Side-chain substitutions in a minibinder against a bacterial capsular biosynthesis protein

The target is a bacterial capsular biosynthesis protein, with this sequence: MTQAAAPSGLRIAVDLDGTICPIKRPDQSYADLEPLPGAADRLRELRAAGHRVIIITARNMATCQSNLGMVMKNVGKITLDWLERYGIEYDEIYFGKANAHIYIDDRAHRFTSWGEITPELLDDRARER

The starting minibinder is: VTVRFSVDEDFVTATVYMPNPIYGGELMIVGLMPRPPDGNDDAPFADLEAFVESFLDWFRERR

Modelled complex:
Amino acid sequence: MTQAAAPSGLRIAVDLDGTICPIKRPDQSYADLEPLPGAADRLRELRAAGHRVIIITARNMATCQSNLGMVMKNVGKITLDWLERYGIEYDEIYFGKANAHIYIDDRAHRFTSWGEITPELLDDRARER
Amino acid sequence: VTVRFSVDEDFVTATVYMPNPIYGGELMIVGLMPRPPDGNDDAPFADLEAFVESFLDWFRERR
């Protein structure tokens, strides 16, 4: 009857490179990147709505041959500082996402812009709980 | 700051729990490593220990 989702909302997993920020060009530092339009504002709105925001990243996994200690040593500080600098709100961050050309997943939304991440999109996922 | 290591059939995992210094509440930082086919977890475990130490160094120097 009610369309209201579960009381606390959803767990929303969000990629970093290509989603929160652009894919880095070889001539850039990760520190030079700026968030994609709407990323910081929408993530803040999602957390304010009671959703749990989880960043999952494959950053530097190919470069470090999946050595997570090296990933953290190489880009941990830059990544965490960057998220703080731009006010990117999150509850969890996972390093070690498999580096892949494509991810096929029945829960995935194919990201194109932050404008598509609407309450209506999320409401469909709440019904599948 | 709490650190937990865990192992399941497919992965060795390190999880760091801490107060979220930016937005309140609790923050989780997670490192996830696939288990080797031979079941010898020494290398991924050492990798995760280094991951945790690098994170803790970052956290301590944010004063």

All structures and outcomes described here are computed predictions, and none has been checked by experiment.

Variant 1. M33R+R62L changes binder Met33, which rests against target Leu68, and binder Arg62, which forms a salt bridge with target Glu84. The prediction puts the variant about level with the starting design, which remains the reference. Arg33 still reaches Leu68, while Leu62 only grazes Glu84. The salt bridge seems dispensable, unless the two substitutions offset each other.

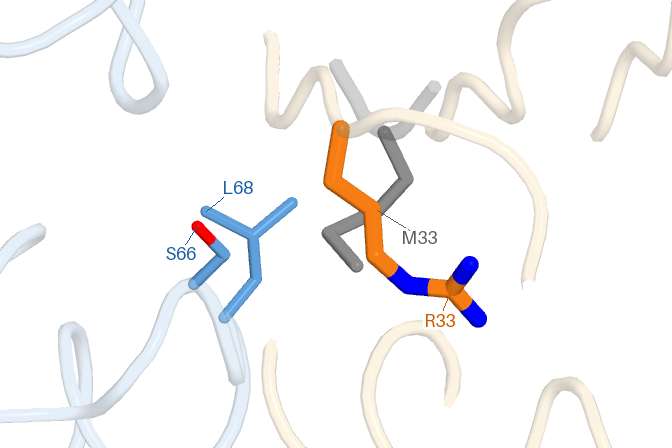
M33R near target Ser66 and Leu68, with the old side chain gray, the new one orange and target residues blue. Here and below, any dashes link polar atoms that lie close in one sampled model; some don't hold up in repeat predictions, and the text doesn't count them.

Variant 2. Y23F removes the hydroxyl from a binder loop tyrosine that hydrogen-bonds to the backbone of target Gly87 and touches Glu89. The calculation has no real preference, and the reference stays. Phe23 lies along target Gly87, Ile88, Glu89 and Tyr90, so broader packing may compensate for the missing hydrogen bond.

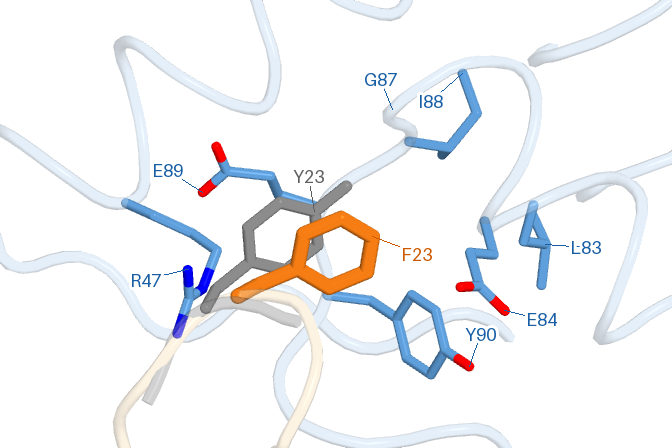
Y23F beside the target loop from Gly87 to Tyr90.

Variant 3. L48F+F51Y enlarges two residues of the binder helix. Leu48 only brushes target Leu68, whereas Phe51 sits against target Leu68, Met72 and Phe95. The pair is disfavored by the calculation. No reliable binding pose emerges, so crowding, or a hydroxyl in this nonpolar patch, can only be suspected.

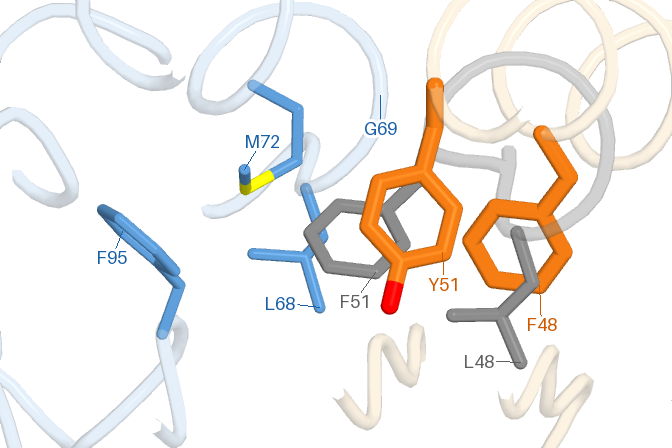
L48F and F51Y with target Leu68, Met72 and Phe95.

Variant 4. F51L alone replaces the binder ring that meets target Leu68, Met72 and Phe95. It comes out behind in the prediction, and the binder cannot be placed with confidence. Because leucine is also hydrophobic, the size or flat shape of phenylalanine probably matters.

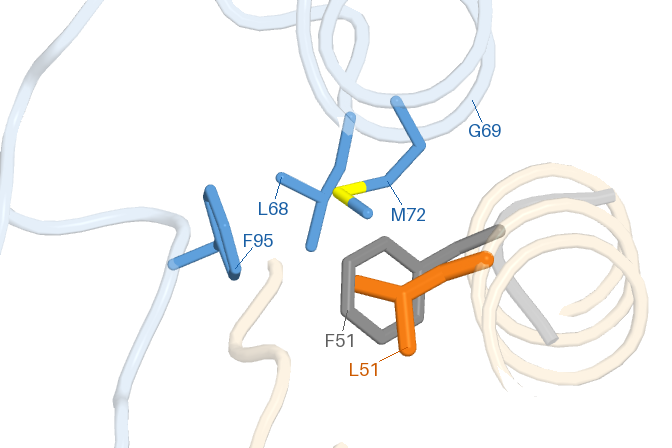
F51L with target Leu68, Gly69, Met72 and Phe95.

Variant 5. V30L+L48V shortens binder Leu48, at the fringe of target Leu68, and enlarges Val30 in the binder's third strand. Val30 makes backbone hydrogen bonds with target Ile93 and Phe95 and leans on Tyr94. The calculation disfavors the variant and yields no dependable pose. Valine's beta-branched side chain suits strands, so losing that branching may contribute, but neither substitution is isolated.

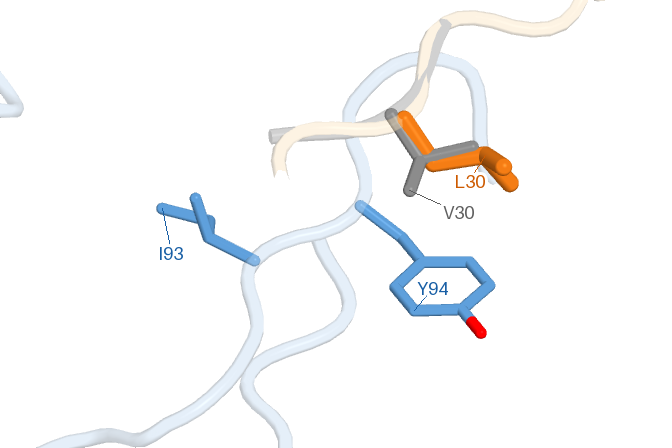
V30L next to target Ile93 and Tyr94.

Variant 6. E26M+I29W alters the same binder strand, where Glu26 has only glancing contact with target Arg52 and Asp91, and Ile29 nestles against target Ile93 and Phe95. This variant comes out far behind in the prediction. Its placement is uncertain, though tryptophan may simply be too bulky for the space isoleucine fills.

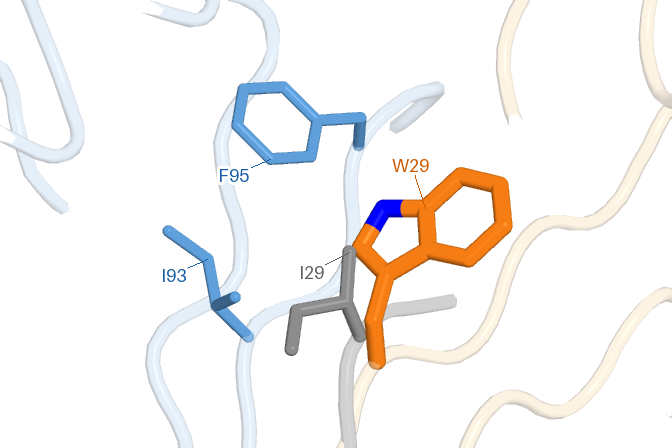
I29W, overlaid on the earlier design's pose, with target Ile93 and Phe95.

Variant 7. Y23I+L27K replaces binder Tyr23, which contacts target Gly87 and Glu89, and binder Leu27, which lies against target Tyr90 and Asp91. The pair is favored by the calculation and becomes the reference. Ile23 now meets target Arg47 and Glu89, while Lys27 keeps the leucine's neighbors and adds a hydrogen bond to Tyr90. Either change could account for the gain.

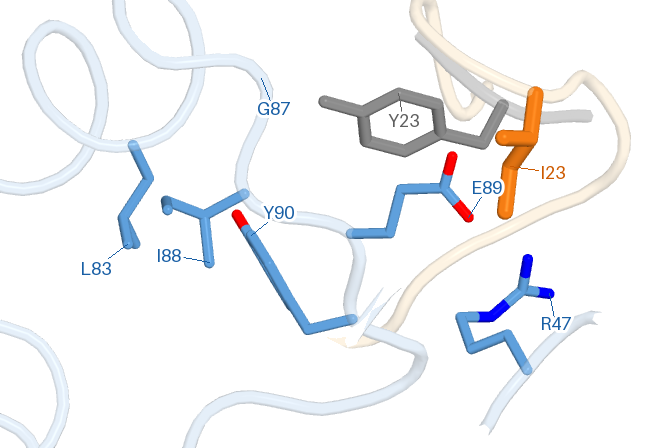
Y23I among target Arg47, Gly87 and Glu89.

Variant 8. I29L+G31A reshapes binder Ile29, packed against target Ile93 and Phe95, and adds a methyl to binder Gly31, which scarcely reaches target Leu68 and Phe95. The calculation strongly disfavors this combination. Leu29 adds contact with target Leu80, but hydrogen bonds disappear between binder Leu32 and target Phe95 and between binder Lys27 and target Tyr90. One or both new side chains may be prying the paired strands apart.

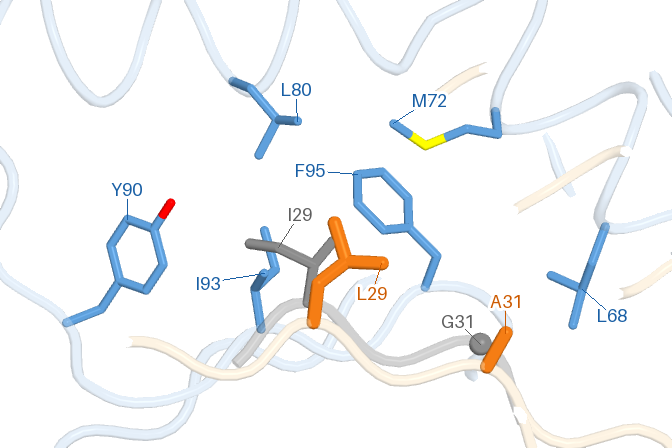
I29L and G31A with target Leu68, Leu80, Ile93 and Phe95.

Variant 9. W58D exchanges the binder helix tryptophan, which lies across target Lys77 and Leu80 and hydrogen-bonds to Asp81, for aspartate. In the prediction it comes out far behind, with no trustworthy pose. The likely costs are the loss of a broad packing surface and a negative charge placed near Asp81.

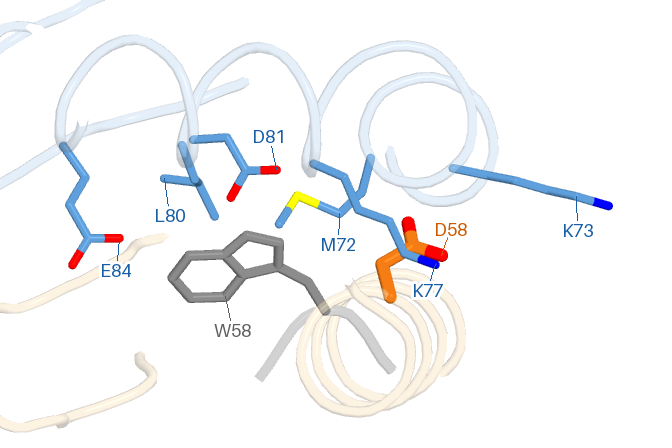
W58D, overlaid on the earlier design's pose, with target Lys77, Leu80 and Asp81.

Variant 10. I23M+M28Y changes binder Ile23, next to target Arg47 and Glu89, and binder Met28, which touches target Glu92 and pairs with the backbone of Asp91 and Ile93. The variant is disfavored by the calculation. Tyr28 preserves the methionine's contacts, but Met23 no longer reaches Arg47. Binder Lys27 also loses its hydrogen bond to target Tyr90, and binder Glu61 its salt bridge to target Lys77, so the cost may be spread out.

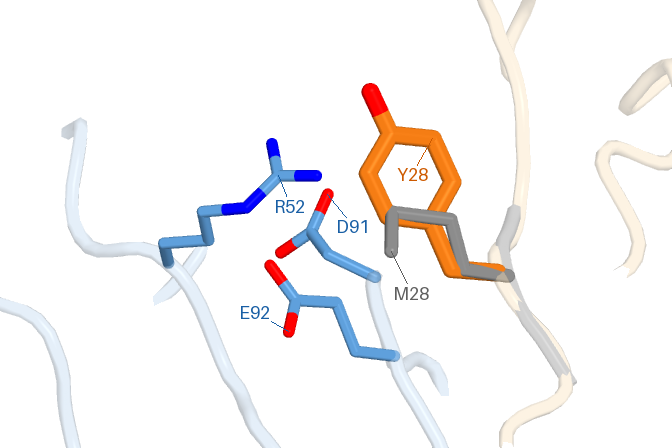
M28Y near target Arg52, Asp91 and Glu92.

Variant 11. D47A+F55V trims two binder helix residues: Asp47, which skims target Asn67, Leu68 and Gly69, and Phe55, which presses on target Met72 and Leu80. The pair comes out ahead in the prediction and is carried forward. Ala47 makes a backbone hydrogen bond with Gly69, while Val55 hardly meets Met72. Binder Ile29 gains contact with Leu80, and binder Lys27 forms a salt bridge with target Glu84 but leaves Asp91. Smaller side chains may let the binder settle more snugly, though their separate contributions are unknown.

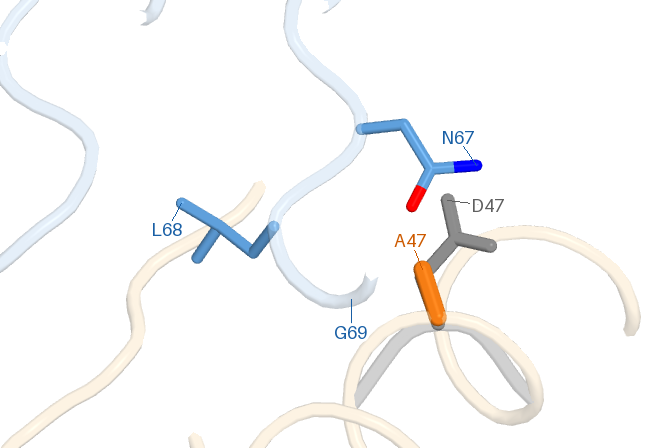
D47A beside target Asn67, Leu68 and Gly69.

Variant 12. R35K+W58R replaces binder Arg35, which has no lasting target contact, and binder Trp58, which now touches target Lys77, Leu80 and Glu84 and hydrogen-bonds to Asp81. The calculation disfavors it by a wide margin. Lys35 remains unengaged, and Arg58 forms salt bridges with Asp81 and Glu84, but those from binder Lys27 to Glu84 and binder Glu61 to Lys77 vanish. New charge pairs apparently cannot stand in for the large aromatic ring.

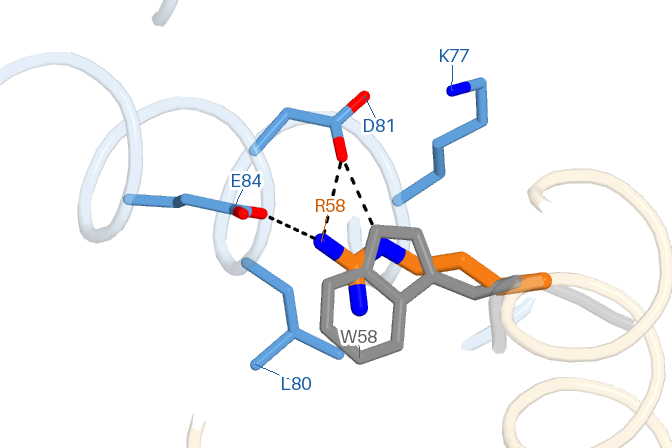
W58R with target Lys77, Leu80, Asp81 and Glu84.

Variant 13. K27L restores the starting leucine in place of a binder lysine that bridges to target Glu84 and hydrogen-bonds to Tyr90. The calculation favors it, making it the new reference. Both polar links go, but Leu27 still lies against Tyr90, and binder Ile22 gains contact with target Ile88, Glu89 and Tyr90. Nonpolar packing may be worth more here than bonds that require stripping water from a charge. This also suggests that Y23I drove the gain in variant 7.

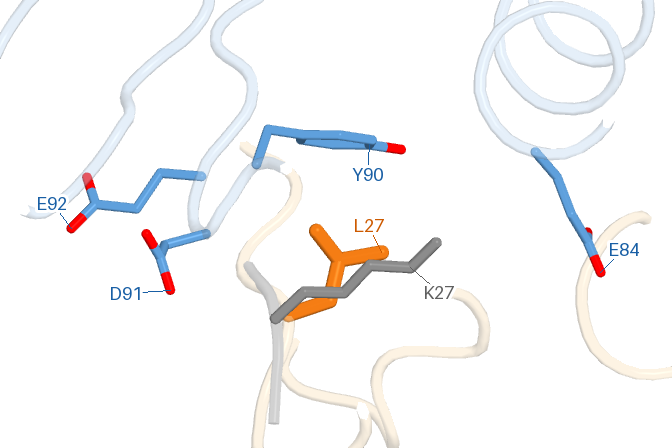
K27L near target Glu84, Tyr90 and Asp91.

Variant 14. I29Y+A47N changes binder Ile29, set among target Leu80, Ile93 and Phe95, and binder Ala47, whose backbone bonds to target Gly69. The prediction leaves this variant far behind. Tyr29 hydrogen-bonds to target Tyr90 but gives up Phe95, and Asn47 bonds to the backbone of target Leu68 and Gly69. Meanwhile binder Asn20, Pro21 and Ile22 each lose a contact, suggesting that the new bonds come at the price of a displaced loop.

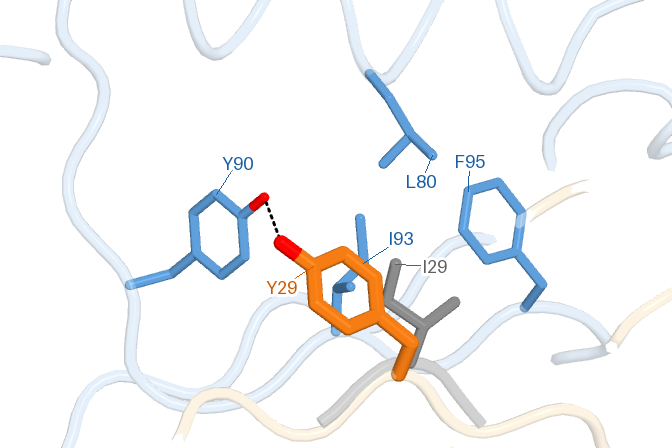
I29Y among target Leu80, Tyr90, Ile93 and Phe95.

Variant 15. I23Y+L32S replaces binder Ile23, against target Arg47 and Glu89, and binder Leu32, whose backbone pairs with target Phe95. It is disfavored by the calculation. Tyr23 trades Arg47 for target Tyr90, Ser32 loses the backbone bond, and binder Asn20 no longer bonds to Tyr90. Loosening at either the loop or the end of the strand could be responsible.

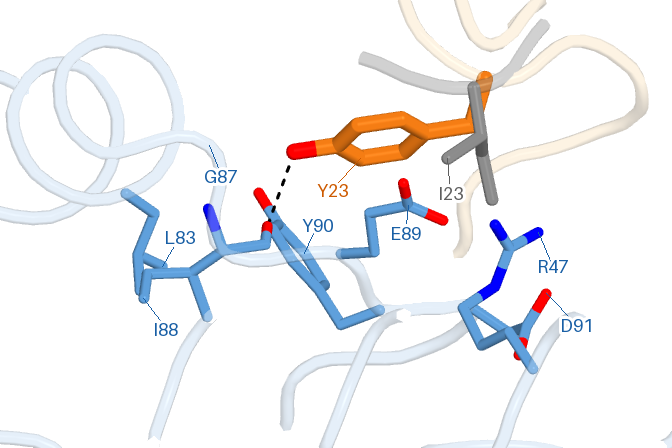
I23Y with target Arg47, Glu89 and Tyr90.

Variant 16. N20I+M33V alters binder Asn20, which hydrogen-bonds to the backbone of target Tyr90, and binder Met33, beside target Leu68. The pair comes out behind in the prediction. Val33 retains Leu68, but Ile20 finds no stable partner, and binder Pro21 and Ile22 pull away from target Glu84. The missing asparagine amide is the likelier cause, although it is not tested alone.

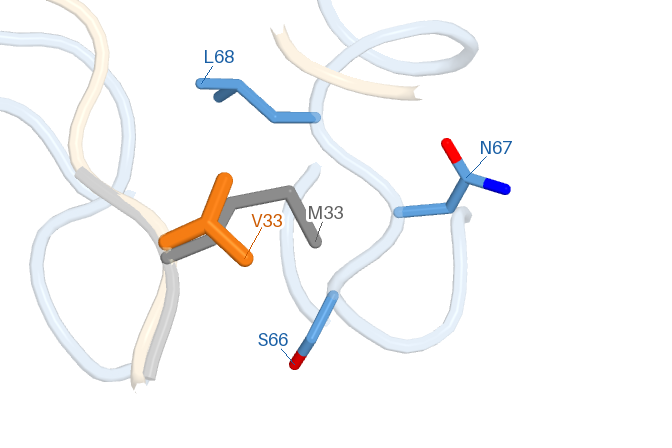
M33V near target Ser66, Asn67 and Leu68.

Variant 17. P21L+V30I changes binder Pro21, which touches target Glu84, and binder Val30, which runs alongside target Ile93, Tyr94 and Phe95. The prediction is essentially unchanged, so the reference is kept. Ile30 reproduces the valine's contacts, while Leu21 disengages and binder Ile22 loses part of its packing. The contacts do not explain why these losses cost so little.

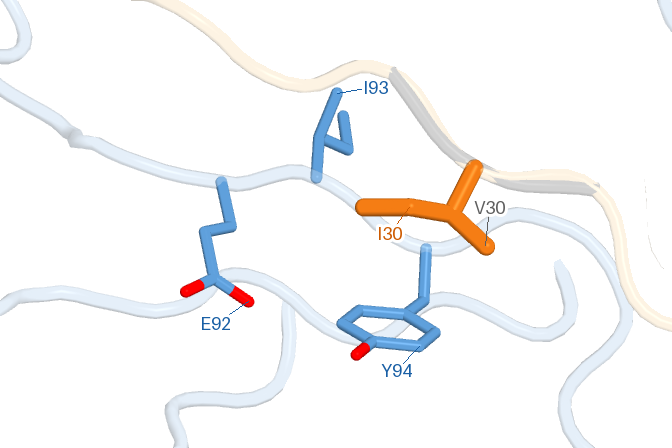
V30I with target Glu92, Ile93 and Tyr94.

Variant 18. V30I+R62K again replaces binder Val30, next to target Tyr94, this time along with binder Arg62, the salt-bridge partner of target Glu84. The calculation rates it about even with the reference, and it is not adopted. Ile30 maintains the strand pairing, and Lys62 bridges to both target Asp81 and Glu84. Both conservative changes seem tolerated, with no evident reward for the added charge pair.

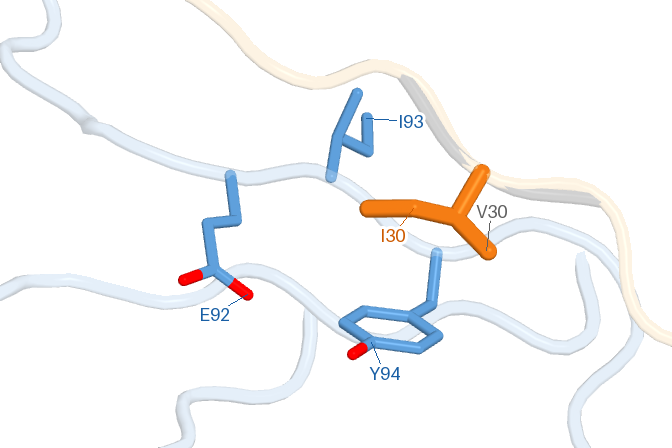
V30I alongside the target strand from Glu92 to Tyr94.

Variant 19. N20H+F51L replaces binder Asn20, bonded to the backbone of target Tyr90, and binder Phe51, against target Leu68, Met72 and Phe95. This variant comes out behind in the prediction. His20 keeps the hydrogen bond, though the adjoining binder loop sheds some packing, and Leu51 falls short of Phe95. Together with variant 4, this points to the missing ring, without ruling out a cost from histidine.

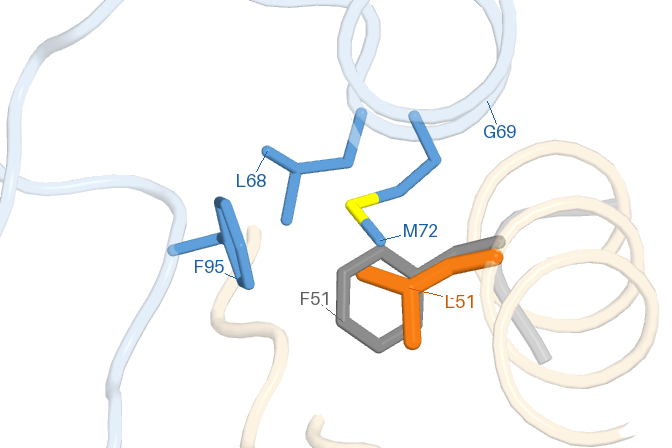
F51L beside target Leu68, Met72 and Phe95.

The best design overall is variant 13, which differs from the start by Y23I+D47A+F55V. It comes out far ahead of the starting design in the prediction, and its interface is modelled with confidence.

Its sequence is: VTVRFSVDEDFVTATVYMPNPIIGGELMIVGLMPRPPDGNDDAPFAALEAFVESVLDWFRERR

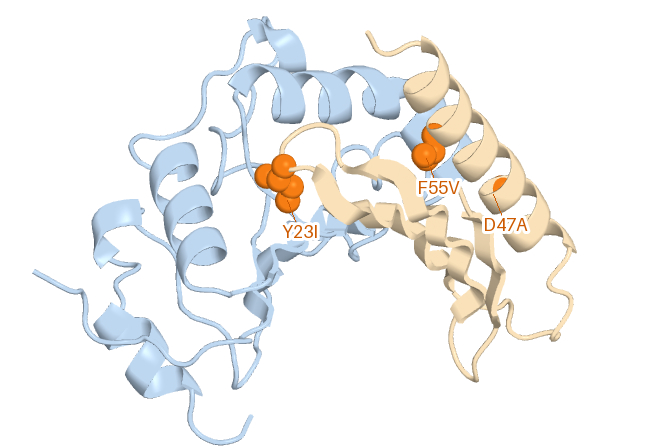
The whole final complex, with the target pale blue, the binder pale orange and the side chains that differ from the start as orange spheres.

Against this target, the predictions favor a binder strand whose backbone at positions 28, 30 and 32 pairs with target Asp91, Ile93 and Phe95. On the binder, that means keeping Ile29 with Gly31, and a beta-branched valine or isoleucine at 30. The binder helix supplies two aromatic anchors: Phe51 for the target patch of Leu68, Met72 and Phe95, and Trp58 for target Lys77, Leu80 and Asp81.

Around this core, the calculation favors binder Asn20 bonding to the target Tyr90 backbone, nonpolar Ile22, Ile23 and Leu27 along the same target loop, and the small Ala47 and Val55 taken together. Binder positions 33 and 62 appear permissive. The predictions argue against bulky aromatics at 29, leucine at 51, a charge at 27 or 58, and substitutions that add polar contacts while disturbing the strand pairing or the loop's packing.